# Designing a minibinder against gluconate 2-dehydrogenase subunit 3

A tryptophan, the next-to-last residue of the target chain, marks this site, which also includes a tyrosine-rich helix and several loops. The target is gluconate 2-dehydrogenase subunit 3 from an unclassified Pseudovibrio, or possibly one domain of it. All structures and outcomes here are computed predictions, plausible but untested by experiment.

Target sequence: MSESDKTSTHYFSLRRRDALKLVTSFLACCALPGAAHSQHQMTAHDRSTLASFLNAIIPADEFGPSATDLDLHYEFLIIAESNSKFREIMVSTCKWLGDLKPMPFLSLRSAQQQQLLHQLAQSDQLLPHVIFYGVARNLAYYFYYANPQTRVHLSMYEAPQPRGYPPPWT

Starting binder, 64 residues in three helices: MKFTKFIKATNVIQQLAAAQADSGDDDDEDEVKELKKKLEKMGKKSSPEEQRIMYHMYRRMKRV

Predicted starting complex, target first:
Amino acid sequence: MSESDKTSTHYFSLRRRDALKLVTSFLACCALPGAAHSQHQMTAHDRSTLASFLNAIIPADEFGPSATDLDLHYEFLIIAESNSKFREIMVSTCKWLGDLKPMPFLSLRSAQQQQLLHQLAQSDQLLPHVIFYGVARNLAYYFYYANPQTRVHLSMYEAPQPRGYPPPWT
Amino acid sequence: MKFTKFIKATNVIQQLAAAQADSGDDDDEDEVKELKKKLEKMGKKSSPEEQRIMYHMYRRMKRV
């Protein structure tokens, strides 16, 4: 009896279905400026920008691997292949991140990248890159914890507190 | 964890982490108190594994 050999296939199927549901809901809520017919190809720089952005959201540290260590950036590309609106806001966001002053997002230090994410988390949801940040954060963490590698890591983790206590966010 | 529940938890955790970064983990802030109550309620309806995921996300977002 083995559950491990089917876990990845099950999570892949659920992840993509759920991701398309999120993107569909997102499209229903968005009036995106000017972009419906923009078929911008992602450059190598755009792909690097996406990878760096996802790693700023989920960096490698003592809590586990980074987003790109688990290839989450490829999951974003797969979703973008099947949903042009998602691709449009993703590419638009990568271009915006590439045009940051005084230097592109990819060139920012880790702490500066975190400050930008904090600003995006507090910004008006009228801008495509702010909308994309919220969606991207939710998808990245969803894919992250769906990965069997992180679930093995979690099973080794134990809470420092006994039952019946408030969690550490209290 | 169901996708919709996961998205709700992720949003609340992000909001809490951001509020604490702005206020230095002041437990007396109204926004922080409300968000902690929300997470506690969600945690009571969650399995131990789901609670570990939420805790893990919180610790990572606090460091971001």
């Amino acid at each position: 009896m083995s559950e491990s050999d089917k876990t990845s296939t099950h999570y892949f199927s659920l992840r993509r279905r759920d991701a398309l549901k999120l993107v569909t809901s997102f499209l229903a809520c968005c009036a995106l400026p000017g972009a419906a017919h923009s078929q911008h190809q992602m450059t190598a720089h755009d792909r690097s920008t996406l990878a760096s952005f996802l790693n700023a959201i989920i960096p490698a540290d003592e809590f586990g691997p980074s987003a790109t260590d688990l290839d989450l950036h490829y999951e974003f590309l797969i979703i973008a292949e099947s949903n042009s609106k998602f691709r449009e806001i993703m590419v638009s966001t990568c271009k915006w991140l590439g045009d940051l002053k005084p230097m592109p997002f990819l060139s920012l230090r880790s702490a500066q990248q975190q400050q930008l994410l904090h600003q995006l988390a507090q910004s008006d949801q009228l801008l495509p890159h702010v909308i994309f940040y919220g969606v991207a954060r939710n998808l990245a963490y969803y894919f992250y914890y769906a990965n069997p590698q992180t679930r093995v890591h979690l099973s080794m983790y134990e809470a420092p507190q006994p039952r019946g206590y408030p969690p550490p966010w209290t | 964890m169901k996708f919709t529940k996961f998205i709700k938890a992720t949003n609340v955790i992000q909001q809490l982490a951001a509020a604490q970064a702005d206020s230095g983990d002041d437990d007396d802030e109204d926004e922080v108190k409300e968000l902690k109550k929300k997470l506690e309620k969600m945690g009571k309806k969650s399995s131990p594994e789901e609670q570990r995921i939420m805790y893990h996300m919180y610790r990572r977002m606090k460091r971001v």

Each design modifies the working design, the best so far, and is compared with it. Replaced residues belong to the binder, and the partners they touch belong to the target.

## Isoleucine in place of Met61

Problem: Met61, in helix 3, rests against target Tyr141. What does branched isoleucine do there?

Solution: Computed binding holds level, so methionine stays. Isoleucine meets the same ring, suggesting that either hydrophobic shape serves.

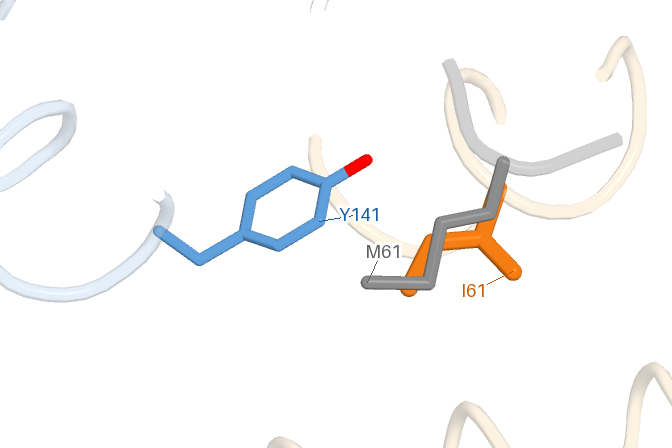
Isoleucine in place of Met61 by target Tyr141, with the old side chain gray, the new orange and the target blue. Dashes in these pictures mark polar contacts in a single prediction; a bond that most other predictions lack is treated as absent in the text.

## Methionine in place of Tyr55

Problem: Tyr55, in helix 3, lies against target Tyr157, Pro160 and Pro168. How does flexible methionine compare?

Solution: It ranks about the same and is not kept. Methionine touches both prolines and trades Tyr157 for Trp169, so an aromatic ring seems optional.

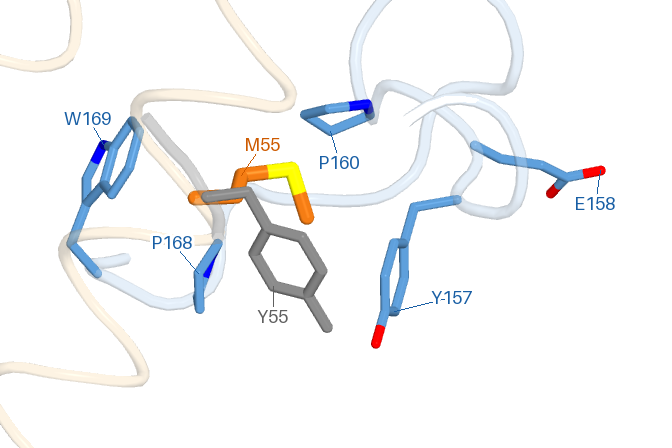
Methionine in place of Tyr55, near target Pro160, Pro168 and Trp169.

## Glutamate in place of Gln14, methionine in place of Tyr55

Problem: Gln14, in helix 1, leans on target Arg137, and Tyr55 on the proline-rich loop. What happens with glutamate and methionine, respectively?

Solution: The ranking hardly moves, and neither is adopted. Glutamate forms a salt bridge with Arg137 and a hydrogen bond to Tyr133, while methionine meets Tyr165 and Pro167. Lost packing on Asn138 and Trp169 may offset these gains.

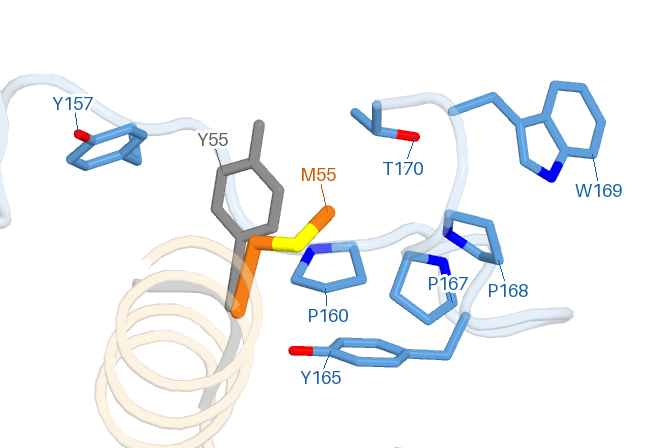
Methionine in place of Tyr55, near target Tyr165, Pro167 and Trp169.

## Tyrosine in place of Asn11, asparagine in place of Arg63

Problem: Asn11, in helix 1, hydrogen-bonds to target Arg137 and Asn138, while Arg63, ending helix 3, has no stable partner. How do tyrosine and asparagine fare in their places?

Solution: The pair is predicted to weaken binding. Tyrosine finds no lasting contact, and asparagine only grazes target Phe63. The missing hydrogen bonds are a plausible cause, though neither replacement is tested alone.

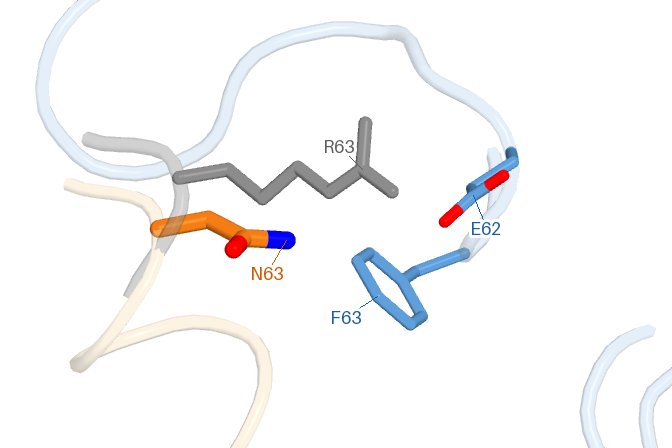
Asparagine in place of Arg63, near target Glu62 and Phe63.

## Serine in place of Phe3, tryptophan in place of Arg60

Problem: Phe3, in helix 1, touches target Asp18, Leu22 and Tyr142. Arg60, in helix 3, pairs with Asp61 and hydrogen-bonds to Tyr144 and the backbone of Pro59, Phe63 and Pro65. What follows from serine at 3 and tryptophan at 60?

Solution: Computed binding drops sharply, and the binder cannot be placed reliably. Losing either the ring's packing or the arginine's polar network could be responsible.

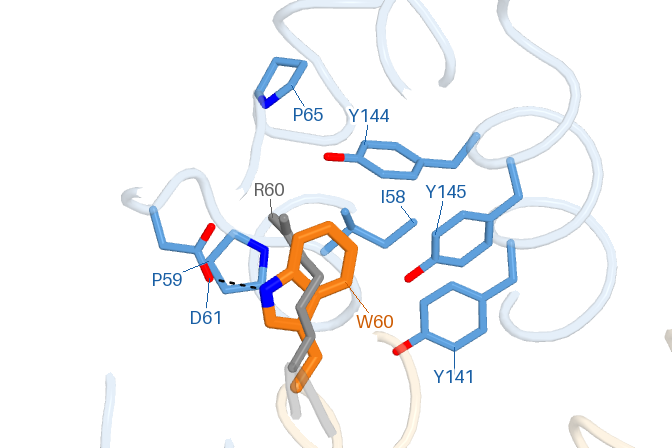
Tryptophan in place of Arg60, near target Pro59, Asp61 and Tyr144.

## Tryptophan in place of His56, serine in place of Arg60

Problem: His56, in helix 3, hydrogen-bonds to target Tyr145 and the Phe63 backbone and touches Leu154. Nearby, Arg60 pairs with Asp61. What if the first grows to tryptophan and the second shrinks to serine?

Solution: This design ranks far worse, with no dependable binding position. Tryptophan may crowd the site, and serine is probably too short for arginine's partners, but their effects cannot be separated.

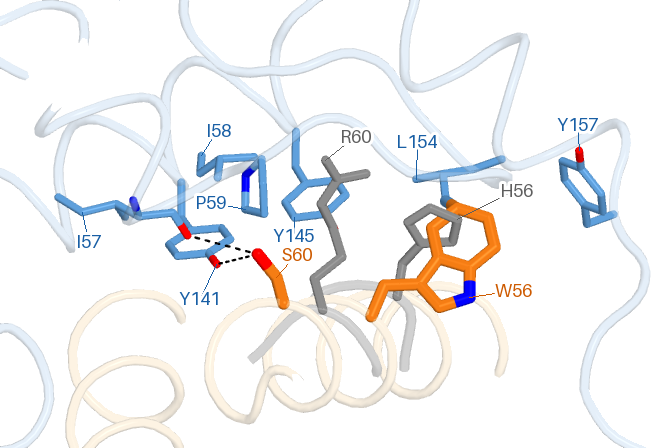
Tryptophan in place of His56 and serine in place of Arg60, near target Pro59, Tyr145 and Leu154.

## Glycine in place of Phe6

Problem: Phe6, in helix 1, sits against target Tyr141 and Tyr142. What does glycine change?

Solution: On its own it is predicted to weaken binding greatly, leaving the complex uncertain. Glycine likely removes aromatic packing and may also loosen the helix.

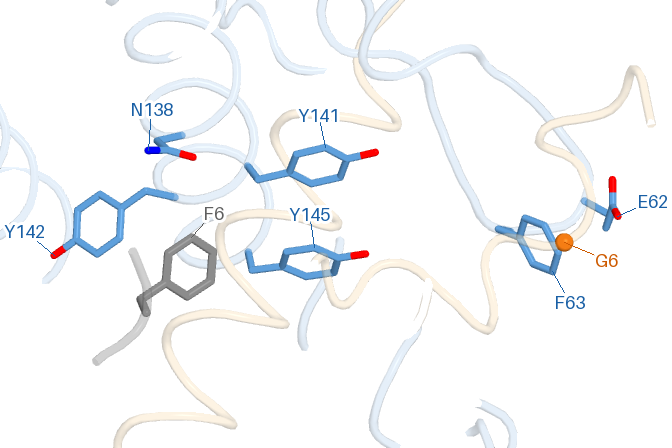
Glycine in place of Phe6, overlaid on the earlier pose near target Tyr141 and Tyr142.

## Tryptophan in place of Arg63

Problem: Binder Arg63 has no consistent contact. How does tryptophan perform there?

Solution: The designs are about equal by the score, and arginine remains. Tryptophan settles against target Phe63, but this added contact apparently contributes little.

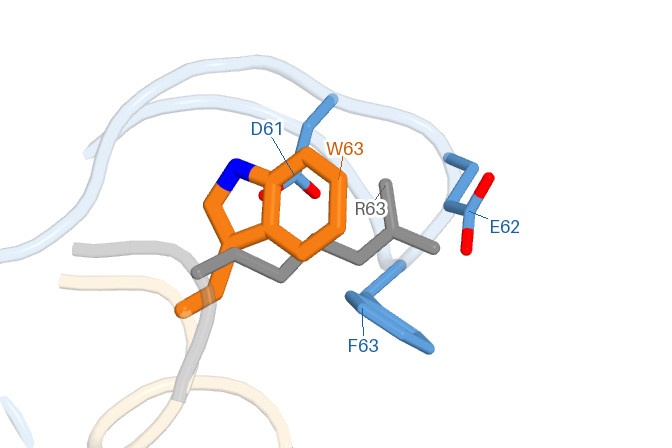
Tryptophan in place of Arg63, near target Glu62 and Phe63.

## Phenylalanine in place of Tyr55, arginine in place of Met61

Problem: Tyr55 touches target Tyr157, Pro160 and Pro168, and Met61 touches Tyr141. What comes of phenylalanine at 55 with arginine at 61?

Solution: Computed binding goes down. Phenylalanine meets Pro167, Pro168 and Trp169, but arginine scarcely reaches Tyr141, and binder Asn11 loses its bond to Asn138. Charge at a hydrophobic contact is the likelier cause, though unproven.

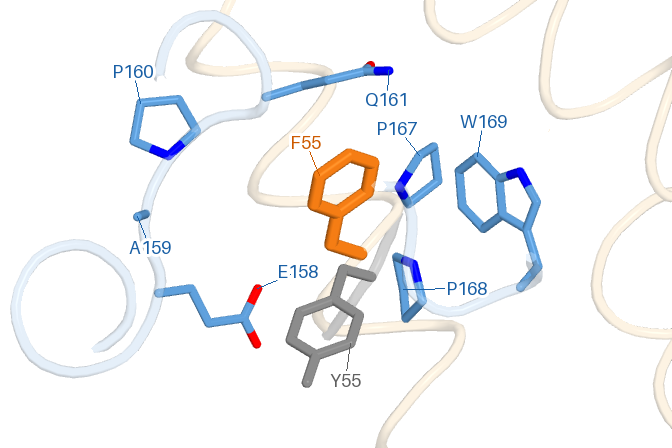
Phenylalanine in place of Tyr55, near target Pro167, Pro168 and Trp169.

## Methionine in place of Lys36, proline in place of Arg59

Problem: Lys36, in helix 2, bonds to the backbone of target Trp169. Arg59, in helix 3, touches Phe63 and bonds to Tyr157. How do methionine at 36 and proline at 59 fare?

Solution: The design is far inferior by the score, and its placement is unreliable. Proline may distort helix 3, and methionine cannot supply lysine's hydrogen bond, so either could contribute.

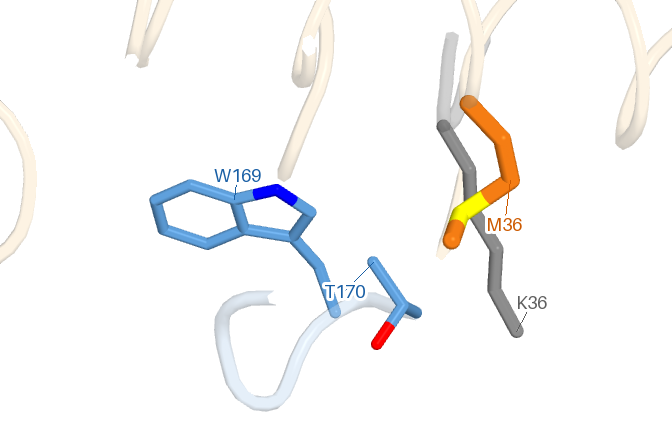
Methionine in place of Lys36, overlaid on the earlier pose near target Trp169 and Thr170.

## Asparagine in place of His56

Problem: His56 bonds to target Tyr145 and the Phe63 backbone, and packs against both residues and Leu154. What does the smaller asparagine do?

Solution: It is predicted to strengthen binding greatly and enters the working design. Asparagine retains both hydrogen bonds but no longer presses on Phe63, while binder Arg59 gains a salt bridge to target Glu158. A compact amide may fit more comfortably, although the contacts explain the size of the gain poorly.

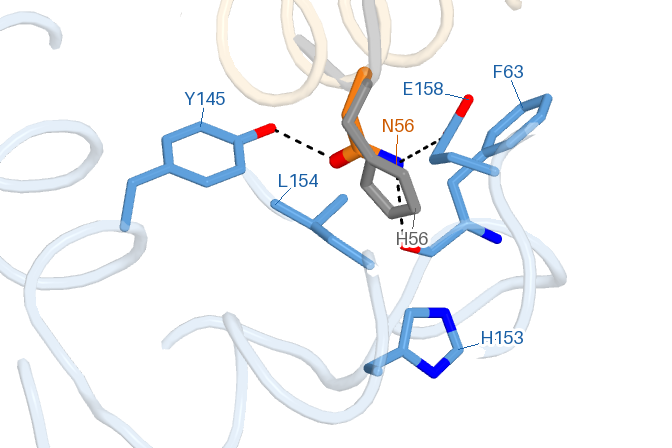
Asparagine in place of His56, near target Phe63, Tyr145 and Leu154.

## Asparagine in place of Thr10, glutamine in place of Val64

Problem: Thr10, in helix 1, rests on target Asn138, and the terminal Val64 on Gln114. What do asparagine and glutamine bring to these respective positions?

Solution: Computed binding goes up, and both are carried forward. Asparagine hydrogen-bonds to Arg137 and Asn138. Glutamine bonds to the Ile57 backbone and touches Pro59 and Gln114. Both amides seem to suit their polar partners, but neither can claim the gain alone.

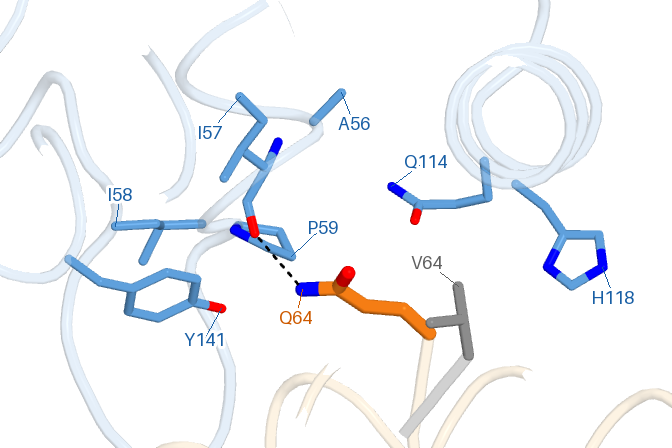
Glutamine in place of Val64, near target Ile57, Pro59 and Gln114.

## Histidine in place of Arg59, isoleucine in place of Gln64

Problem: Arg59 lies against target Phe63, and Gln64 bonds to the Ile57 backbone. What happens with histidine at 59 and isoleucine at 64?

Solution: The result ranks far worse, and the binder shifts. Histidine still touches Phe63, while isoleucine meets Ile57, Gln114 and Leu117 without the hydrogen bond. Helix 1 also loses contacts, so the damage may extend beyond the replaced positions.

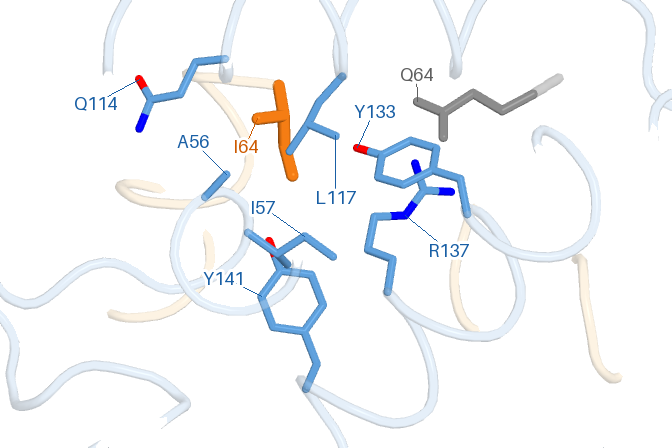
Isoleucine in place of Gln64, with the old binder overlaid on the new pose near target Ile57, Gln114 and Leu117.

## Tyrosine in place of Arg63

Problem: In the working design, Arg63 now forms a salt bridge with target Glu62 and touches target Phe63. How does tyrosine compare?

Solution: It is inferior by the score, and merely brushes Tyr165. The lost salt bridge may explain this, since arginine lacked that bond when tryptophan replaced it without cost.

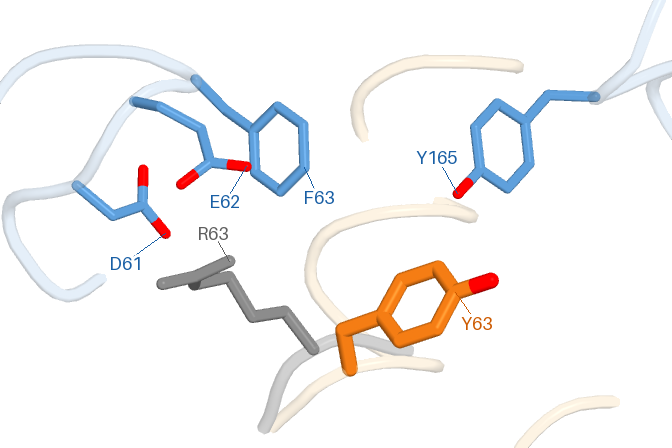
Tyrosine in place of Arg63, near target Glu62, Phe63 and Tyr165.

## Tyrosine in place of Gln64

Problem: Gln64 bonds to the backbone of target Ile57 and touches Pro59 and Gln114. What does tyrosine do there?

Solution: Tyrosine is predicted to weaken binding. It holds no steady contact, and binder Asn10 loses its bond to target Asn138. The rigid ring probably cannot follow glutamine's path to the backbone.

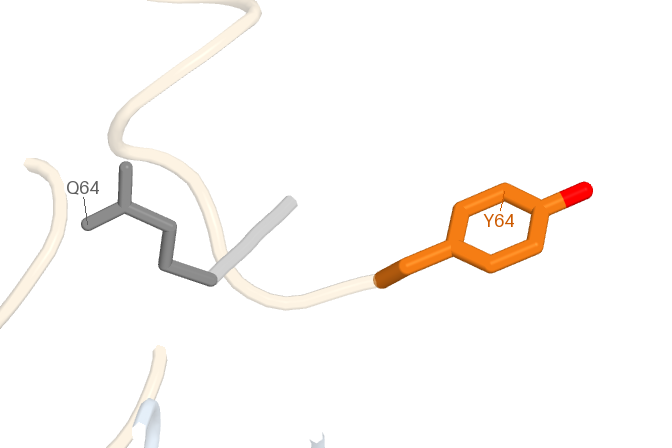
Tyrosine in place of Gln64, with the old binder overlaid on the new pose and no target residue near enough to draw.

## Tyrosine in place of Gly43

Problem: Gly43, in helix 2, has no regular partner. What is the effect of tyrosine?

Solution: Computed binding is essentially unchanged, so glycine stays. Tyrosine bonds to the backbone of target Tyr165 and packs against Pro166, Pro167 and Trp169. Why these contacts bring no gain is unclear.

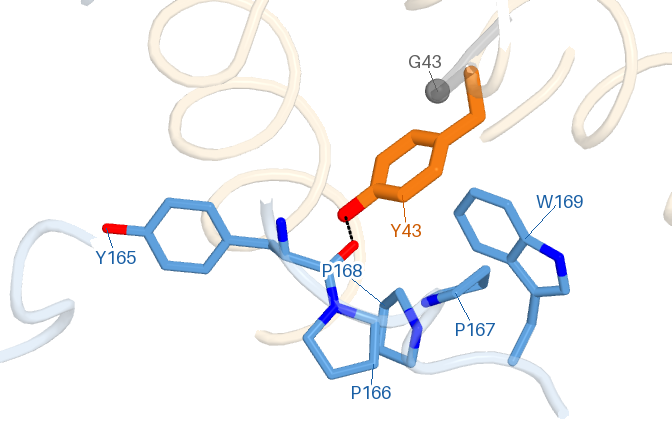
Tyrosine in place of Gly43, near target Tyr165, Pro167 and Trp169.

## Tyrosine in place of Ile7, isoleucine in place of Arg60

Problem: Ile7, in helix 1, touches target Asn138, while Arg60 binds Asp61 and the surrounding loop. How do tyrosine at 7 and isoleucine at 60 fare?

Solution: The design ranks far worse and has no trustworthy placement. Isoleucine cannot make arginine's polar bonds, though tyrosine's bulk may share the blame.

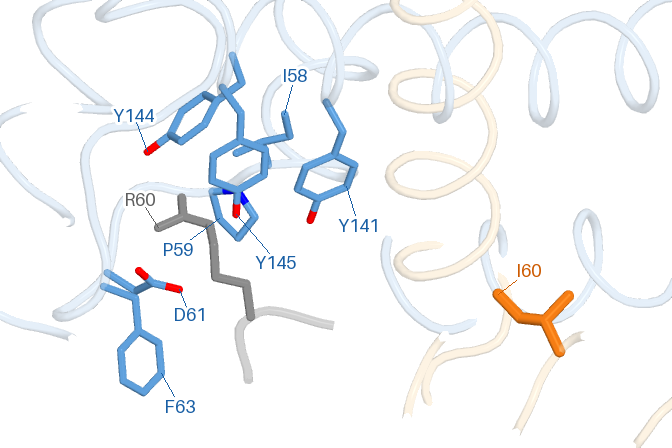
Isoleucine in place of Arg60, overlaid on the earlier pose near target Pro59, Asp61 and Tyr144.

## What the predictions favor

The best design carries asparagine in place of Thr10 and His56, and glutamine in place of Val64. It ranks far better than the start, with a confidently predicted interface.

Final sequence: MKFTKFIKANNVIQQLAAAQADSGDDDDEDEVKELKKKLEKMGKKSSPEEQRIMYNMYRRMKRQ

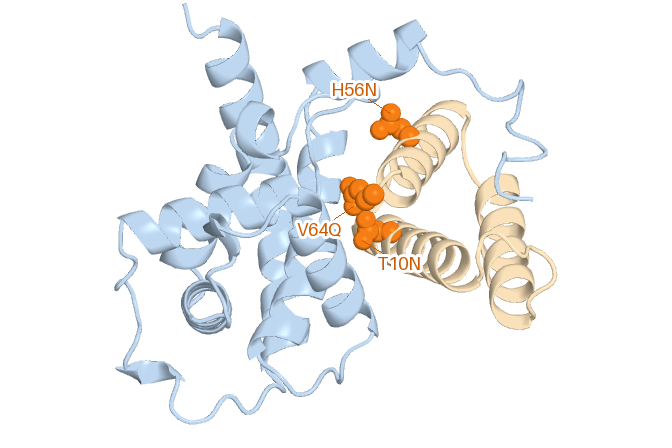
The final complex, with the target pale blue, the binder pale orange and changed side chains as orange spheres.

The predictions favor hydrophobic cover for the target's aromatic residues: binder Phe3 and Phe6 against Tyr142, Met57 and Met61 against Tyr141, and Leu16, Leu39, Met54 and Tyr58 around Trp169. Among these, single replacements support keeping Phe6 and allowing isoleucine at 61.

Polar partners appear to want amides: binder Asn56 for Tyr145 and the Phe63 backbone, Asn10 and Asn11 for Arg137 and Asn138, and Gln64 for the Ile57 backbone. Arginines at binder positions 60 and 63 complement target Asp61 and Glu62. Every design lacking Arg60 ranks far worse, though each carries another replacement too.

The predictions argue against glycine at binder position 6, tyrosine at 63 or 64 and, less directly, proline at 59 or charge at 61. Extra aromatic contacts at the edge of the site bring no computed gain, so keeping the hydrophobic packing and fitting the hydrogen bonds looks more rewarding.